The binder covered a target surface made of several strands, neighboring loops and one side of a helix, where hydrophobic side chains lay among polar and charged ones. The target was an ERCC4 domain-containing protein from Eubacteriales, possibly a single domain of it, and the binder was a 74-residue minibinder.

Target sequence: MTIIEDTRQQADKHKIENAQLEKLGVKLLRSKLPVGDYANIKDLSIVIDSKKDLQECVGNICGKEHPRFRRECQLAQEHGIKLIILVEHGWGIKNIDDVALWRNPRIDAFERKIKSMQRKGLPVAGMRPPTSGETLSKAMKTMQEKYGVEFRFCSRGDAGKVIVEILGGD

Starting binder: SKKKKLLKLIKKYEKKVDPSDLDGKKNKGYLKKFLKEAGKLLSKEEYERVFSLLKGRPINFFYVQVFIKYVLNQ

This is the structural model for those sequences.
């Protein structure tokens, strides 16, 4: 099995996934893809874009990286490429509904900061909390409906196995 | 070597091609120029194998260069 790994990523970003893929007997071919991180040479119409965790998803879907991520989704749709977003968060997150139950730890840090500022008499008006799991889950559903992308979930330790399962369809 | 020359040529055109407009007139022009130069470096057999592998797929710079690398690694 030959899987293309996209060359736009820094050399070590996918080190964990690549080691798992090589251990499974996958030949990795480093080449630039139009979208995504991984594709099987036998079917370039399906690509995987790996996200390390839900914080990366927040940045890509709800944050400053959204315009770039949206354009990637649009490009995939325009060219008939099925884009699968593999979220390697783990911790019992198995589907989009589980994301709604995720307590973003940055919200706890934000609440502590607000309380500290209030005790000091500092203004807190206009400060906005980080994205909740509920908001992220709804945004993921909207992305699936609007662009035809599919969110899939696994742990970091299972990433290579899941990549092979998704791309290795006979 | 031929392989080093082809990889260098691929890198040259990777810098020119805009992935956000794969089917655009500018990118099609770069693909045409790339194929002319790559065809001088590939054997007839290698060139035919690349396009055999592309059969039934969109022809753009990214897919062409992927299959060139694949053919060169066999």
């Amino acid at each position: 099995m030959t899987i293309i790994e996209d060359t736009r990523q820094q050399a070590d970003k996918h080190k964990i996934e690549n080691a798992q893929l090589e251990k499974l007997g996958v030949k990795l071919l480093r080449s630039k893809l139009p979208v995504g991180d991984y594709a099987n040479i036998k079917d370039l119409s399906i690509v995987i874009d790996s996200k390390k965790d839900l914080q990366e998803c927040v940045g890509n879907i709800c944050g400053k990286e959204h315009p770039r991520f949206r354009r990637e989704c649009q490009l995939a749709q325009e060219h008939g490429i099925k884009l699968i977003i593999l979220v390697e968060h783990g911790w019992g997150i198995k589907n989009i509904d589980d994301v709604a139950l995720w307590r973003n730890p940055r919200i706890d840090a934000f609440e502590r900061k607000i309380k500290s500022m209030q005790r000091k008499g500092l203004p807190v008006a206009g400060m906005r909390p980080p994205t909740s799991g509920e908001t992220l889950s709804k945004a993921m559903k909207t992305m699936q409906e609007k662009y035809g992308v599919e969110f899939r979930f696994c742990s970091r330790g299972d990433a290579g196995k899941v990549i092979v399962e998704i791309l290795g369809g006979d | 070597s031929k392989k080093k020359k082809l990889l260098k040529l691929i890198k040259k055109y990777e810098k020119k091609v805009d992935p956000s407009d794969l089917d655009g007139k500018k990118n099609k022009g770069y693909l045409k120029k790339f194929l002319k130069e790559a065809g001088k470096l590939l054997s007839k057999e290698e060139y035919e194998r690349v396009f055999s592998l592309l059969k039934g797929r969109p022809i753009n710079f990214f897919y062409v260069q992927v299959f060139i690398k694949y053919v060169l690694n066999q």

All structures and shifts in binding were computed, not measured. Each trial altered the best design so far, called the parent.

## Trial 1

The change p.Val66Ile replaced a residue in the binder's fourth helix that rested against target Ile4. With it, predicted binding improved, and the variant became the parent. Ile66 kept that contact and also reached target Ile41, so its extra carbon probably filled hydrophobic space between the two.

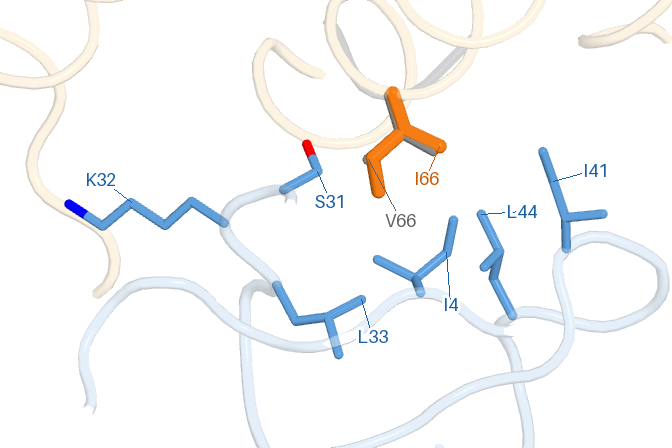
The p.Val66Ile site with target Ile4, Ile41 and Leu44, showing the old side chain in gray, the new in orange and target residues in blue. The close-ups each come from a single predicted structure, whose polar contacts are dashed; some don't hold up in repeat predictions, and the text doesn't count them.

## Trial 2

Two loop residues changed in p.Leu22Ile/p.Arg57Glu. Leu22 had touched target Pro34 and His79, and Arg57 had hydrogen-bonded to the backbone of target Lys42. Computationally, this binder bound comparably to the parent, which was retained. Ile22 added target Leu75 to its contacts, while Glu57 lost the bond and only grazed target Leu44. A gain may have offset a loss, or neither mattered much.

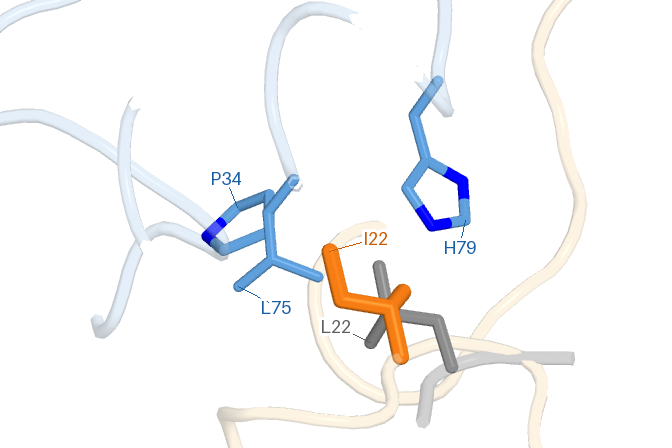
The p.Leu22Ile site with target Pro34, Leu75 and His79.

## Trial 3

Next came p.Pro19Val/p.Asp23Glu/p.Tyr63Trp. Loop residues Pro19 and Asp23 had brushed target Leu75 and His79, respectively, and helical Tyr63 had lain against target Pro34 and Leu44. The modelled interaction was weakened, and the variant was dropped. Val19 formed a backbone hydrogen bond to target His79, but Glu23 made no lasting contact, Trp63 lost Pro34, and binder Phe67 lost Leu44. The bulkier tryptophan may have disturbed packing, though the loop changes could also have been responsible.

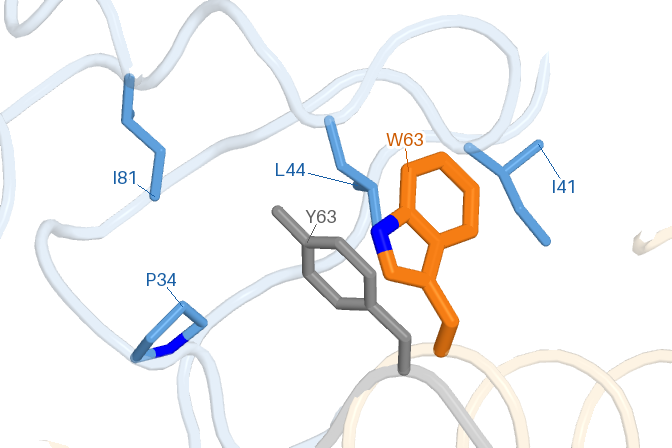
The p.Tyr63Trp site with target Pro34, Ile41, Leu44 and Ile81.

## Trial 4

In p.Ser20Asp/p.Arg57Tyr, the outgoing loop serine had skimmed target Leu75, and the arginine had bonded to the target Lys42 backbone. Predicted binding was greatly improved, making this the new parent. Asp20 hydrogen-bonded through its backbone to target Arg71, whose positive charge may also have suited it. Tyr57 leaned on target Leu44 and bonded to its backbone, a fitting use of a ring with a hydroxyl. Binder Ile66 traded target Ile41 for Leu44, and binder Tyr70 gained target Leu29. Neither change could be credited alone.

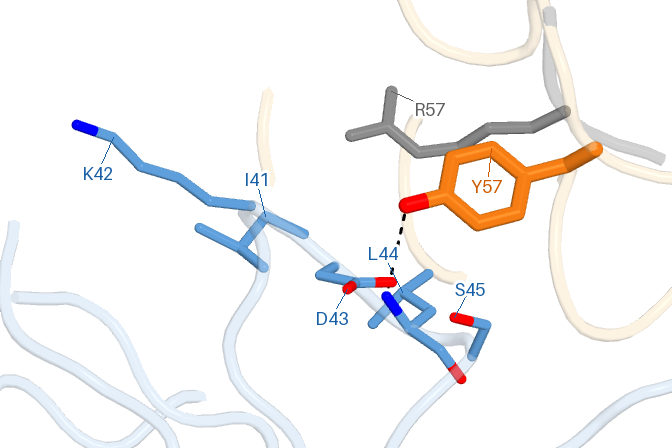
The p.Arg57Tyr site with target Ile41 through Ser45.

## Trial 5

The changes were p.Lys2Asn/p.Asp23Leu/p.Phe67Met. Lys2 had made no lasting target contact, Asp23 had rested on target His79, and Phe67, in the fourth helix, had covered target Ile41 and Leu44. With these changes, predicted binding weakened, so the parent stayed. The new residues kept the same partners. Binder Leu22 gained target Pro34, and binder Lys69 moved its hydrogen bond from the target Arg30 backbone to Ser31. These shifts offered no clear explanation.

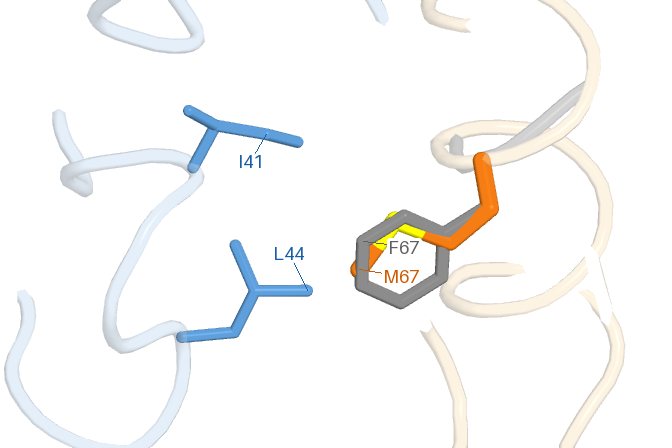
The p.Phe67Met site with target Ile41 and Leu44.

## Trial 6

Three helical positions changed in p.Glu14Met/p.Phe62Trp/p.Phe67Tyr. Glu14 had touched target Lys32, Phe62 had met Lys32 and Pro34, and Phe67 had met Ile41 and Leu44. Computationally, the variant bound about as well as the parent and was set aside. Those contacts all survived, and Tyr67 and binder Tyr57 added hydrogen bonds to the backbones of target Ile41 and Lys42, respectively. Such bonds may have done little more than replace bonds to water.

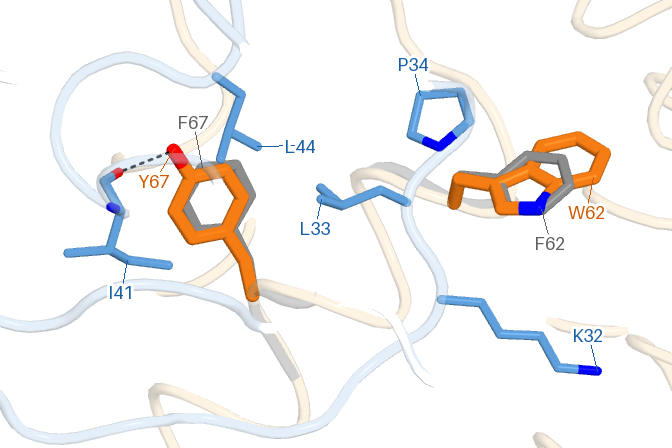
The p.Phe62Trp/p.Phe67Tyr sites with target Lys32, Pro34, Ile41 and Leu44.

## Trial 7

The pair p.Asp23Leu/p.Gly39Lys replaced the aspartate beside target His79 and a second-helix glycine with no stable target contact. The predicted interaction was greatly weakened, and the variant was discarded. Leu23 still touched His79 and Lys39 stayed off the interface, leaving the loss unexplained by contacts.

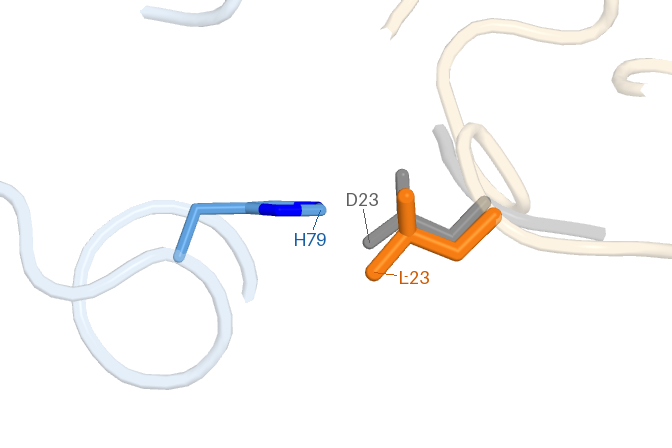
The p.Asp23Leu site with target His79.

## Trial 8

Here p.Asp23Leu was made alone, again replacing the residue against target His79. Predicted binding was severely impaired, and the parent stood. Leu23 only brushed target Glu78 and His79. This change was thus enough for a large loss in this parent, perhaps because aspartate better suited the polar histidine or supported the loop's shape.

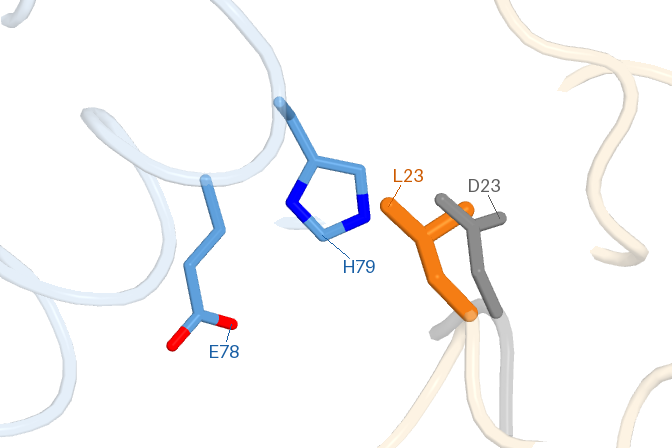
The p.Asp23Leu site with target Glu78 and His79.

## Trial 9

The change p.Asp21His affected a loop residue with no persistent target contact. With it, predicted binding held steady, and it was not adopted. His21 also stayed clear of the target, probably explaining the tolerance, although binder Leu22 picked up target Pro34.

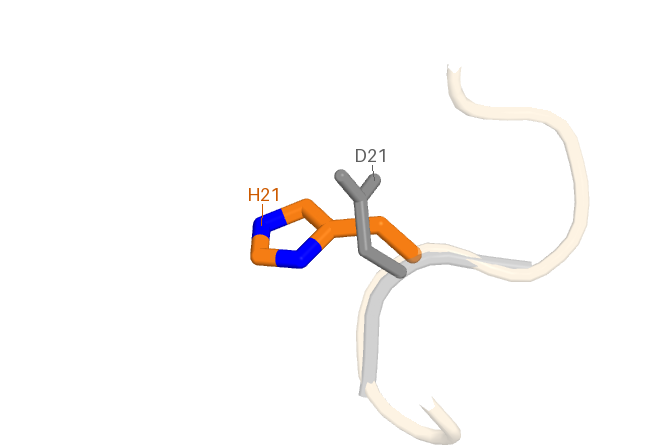
The p.Asp21His site, with no target residue close enough to draw.

## Trial 10

In p.Glu14Gln, a first-helix glutamate lying against target Lys32 became its neutral amide. Computationally, this binder compared unfavorably with the parent and was dropped. Gln14 still touched Lys32, and binder Leu22 gained target Pro34. Lost charge attraction was a plausible cause, although neutral methionine had been tolerated in trial 6, perhaps helped by its own packing or the accompanying changes.

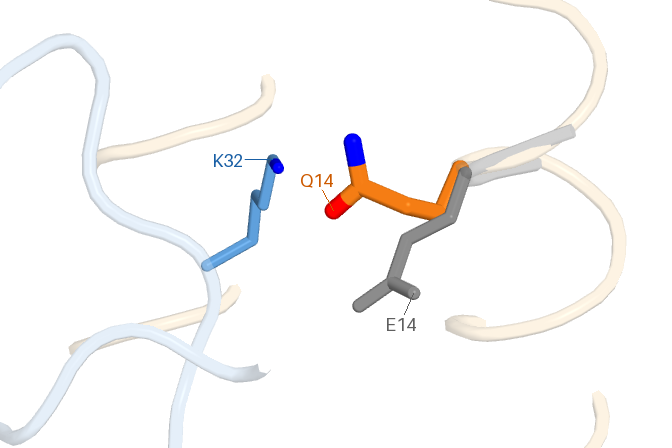
The p.Glu14Gln site with target Lys32.

## Trial 11

The change p.Phe62Tyr added a hydroxyl to the ring touching target Lys32 and Pro34. The modelled interaction was preserved, and the parent was kept. Tyr62 held both contacts, though binder Glu14 lost Lys32. Together with trial 6, this suggested that various aromatic rings could serve here.

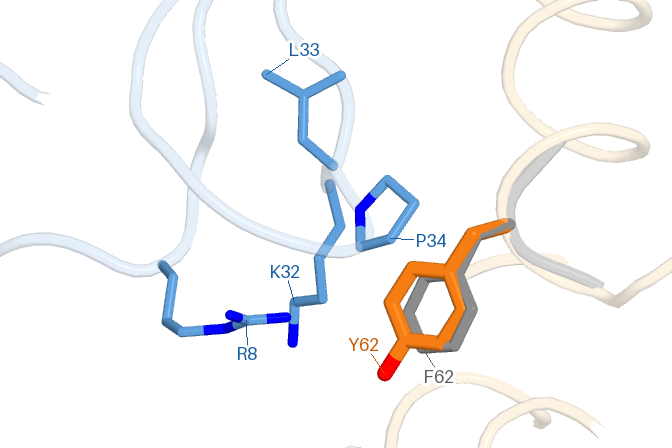
The p.Phe62Tyr site with target Arg8, Lys32 and Pro34.

## Trial 12

In p.Glu14Gln/p.Leu22Phe, the original residues had contacted target Lys32 and His79, respectively. Predicted binding was heavily impaired, and the variant was rejected. Gln14 kept Lys32, while Phe22 spread across target Pro34, Leu75 and His79. The loss exceeded that with Gln14 alone, suggesting that the ring strained the loop despite touching more of the target.

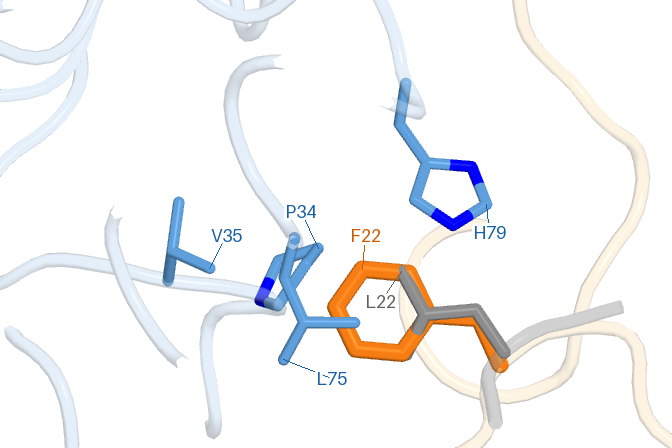
The p.Leu22Phe site with target Pro34, Val35, Leu75 and His79.

## Trial 13

The set p.Asp20Ser/p.Tyr57Arg/p.Gln65Ala reversed trial 4 and shortened a fourth-helix residue. Asp20 had bonded to target Arg71, Tyr57 to Leu44, and Gln65 to Ser31 and the Lys32 backbone. With these changes, predicted binding held steady, and the parent remained. Ser20 touched target Leu75, Arg57 bonded to the target Ile41 backbone, and Ala65 scarcely reached Ser31. Since reversal alone should have cost a great deal, Ala65 apparently compensated, perhaps by favoring the helix or relieving crowding.

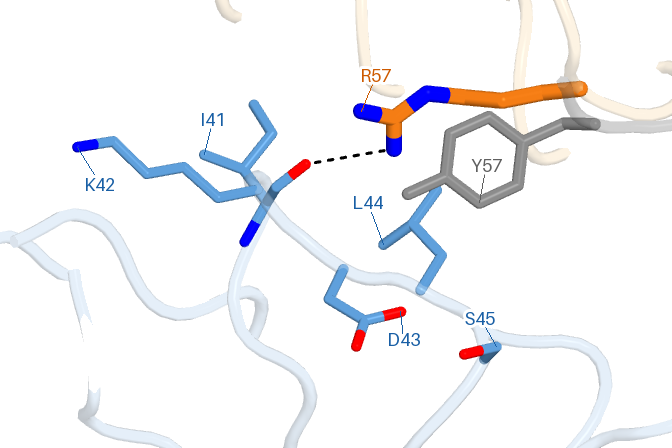
The p.Tyr57Arg site with target Ile41 through Ser45.

## Trial 14

The pair p.Lys2Asn/p.Lys4Glu replaced first-helix lysines that had no regular target contact. Computationally, the variant bound much like the parent and was not kept. Neither new residue engaged the target, so charge at this end seemed to matter little.

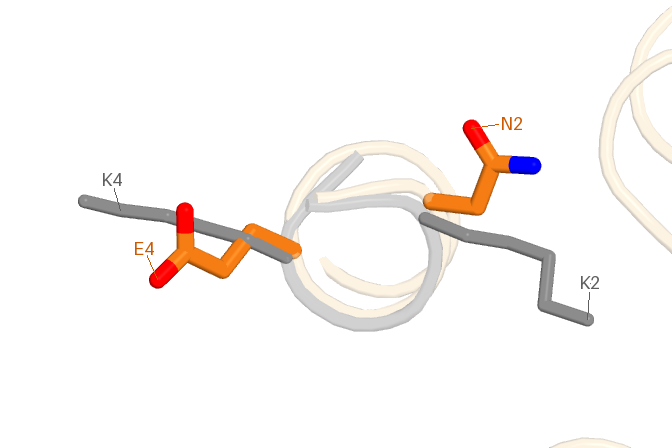
The p.Lys2Asn/p.Lys4Glu sites, with no target residue near enough to draw.

## Trial 15

In p.Asp23Leu/p.Gln65Ala/p.Phe67Met, Asp23 had rested on target His79, Gln65 had bonded to Ser31 and the Lys32 backbone, and Phe67 had covered Ile41 and Leu44. The predicted interaction was strengthened, and the variant became the parent. Leu23 and Met67 kept those partners, while Ala65 gave up the bonds. Binder Lys69 gained a bond to target Ser31 and binder Leu22 gained Pro34, but binder Ile66 lost Leu44 and Tyr70 lost Leu29. Trial 5 had shared Leu23 and Met67, so that comparison and trial 13 pointed to Ala65 as the likeliest contributor.

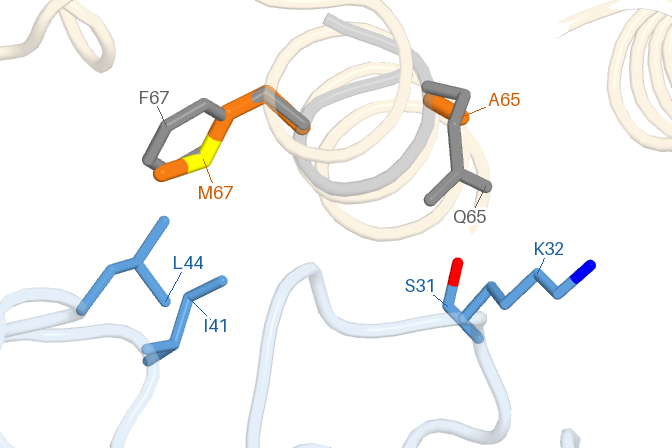
The p.Gln65Ala/p.Phe67Met sites with target Ser31, Lys32, Ile41 and Leu44.

## The best design

The trial 15 design ranked best, carrying p.Ser20Asp/p.Asp23Leu/p.Arg57Tyr/p.Gln65Ala/p.Val66Ile/p.Phe67Met. Its predicted binding far exceeded that of the start, and its interface was modelled with confidence.

Final binder: SKKKKLLKLIKKYEKKVDPDDLLGKKNKGYLKKFLKEAGKLLSKEEYERVFSLLKGYPINFFYVAIMIKYVLNQ

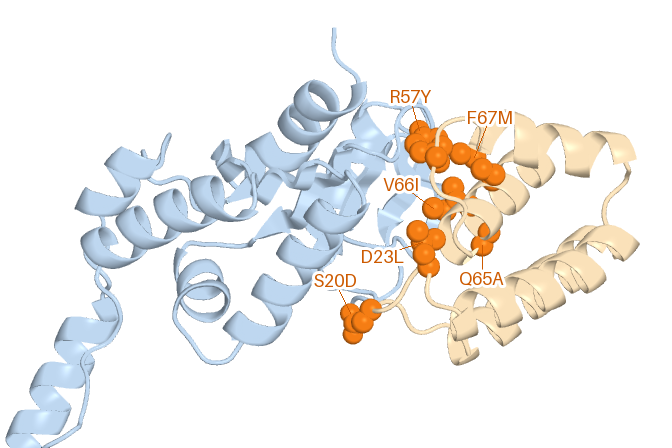
The final complex, with the target pale blue, the binder pale orange and side chains differing from the start as orange spheres.

## What the target wanted

The predictions favored hydrophobic cover for target Ile4, Pro34, Ile41 and Leu44, supplied by the binder's fourth helix: an aromatic at 62, Tyr63, Ile66, methionine or an aromatic at 67, and Tyr70. Binder Lys69 bonded to target Ser31 and the Arg30 backbone, while small alanine appeared preferable to glutamine at 65. In the binder's loops, Asp20 near target Arg71 and Tyr57 on target Leu44 were favored as a pair, with an aliphatic residue at 22 facing target Pro34 and His79.

The predictions argued against binder Gln14, probably Phe22, and less certainly Trp63. Binder Leu23 was costly alone and came out ahead only alongside Ala65 and Met67, so it should not be copied by itself. Extra contacts or hydrogen bonds did not reliably improve predicted binding.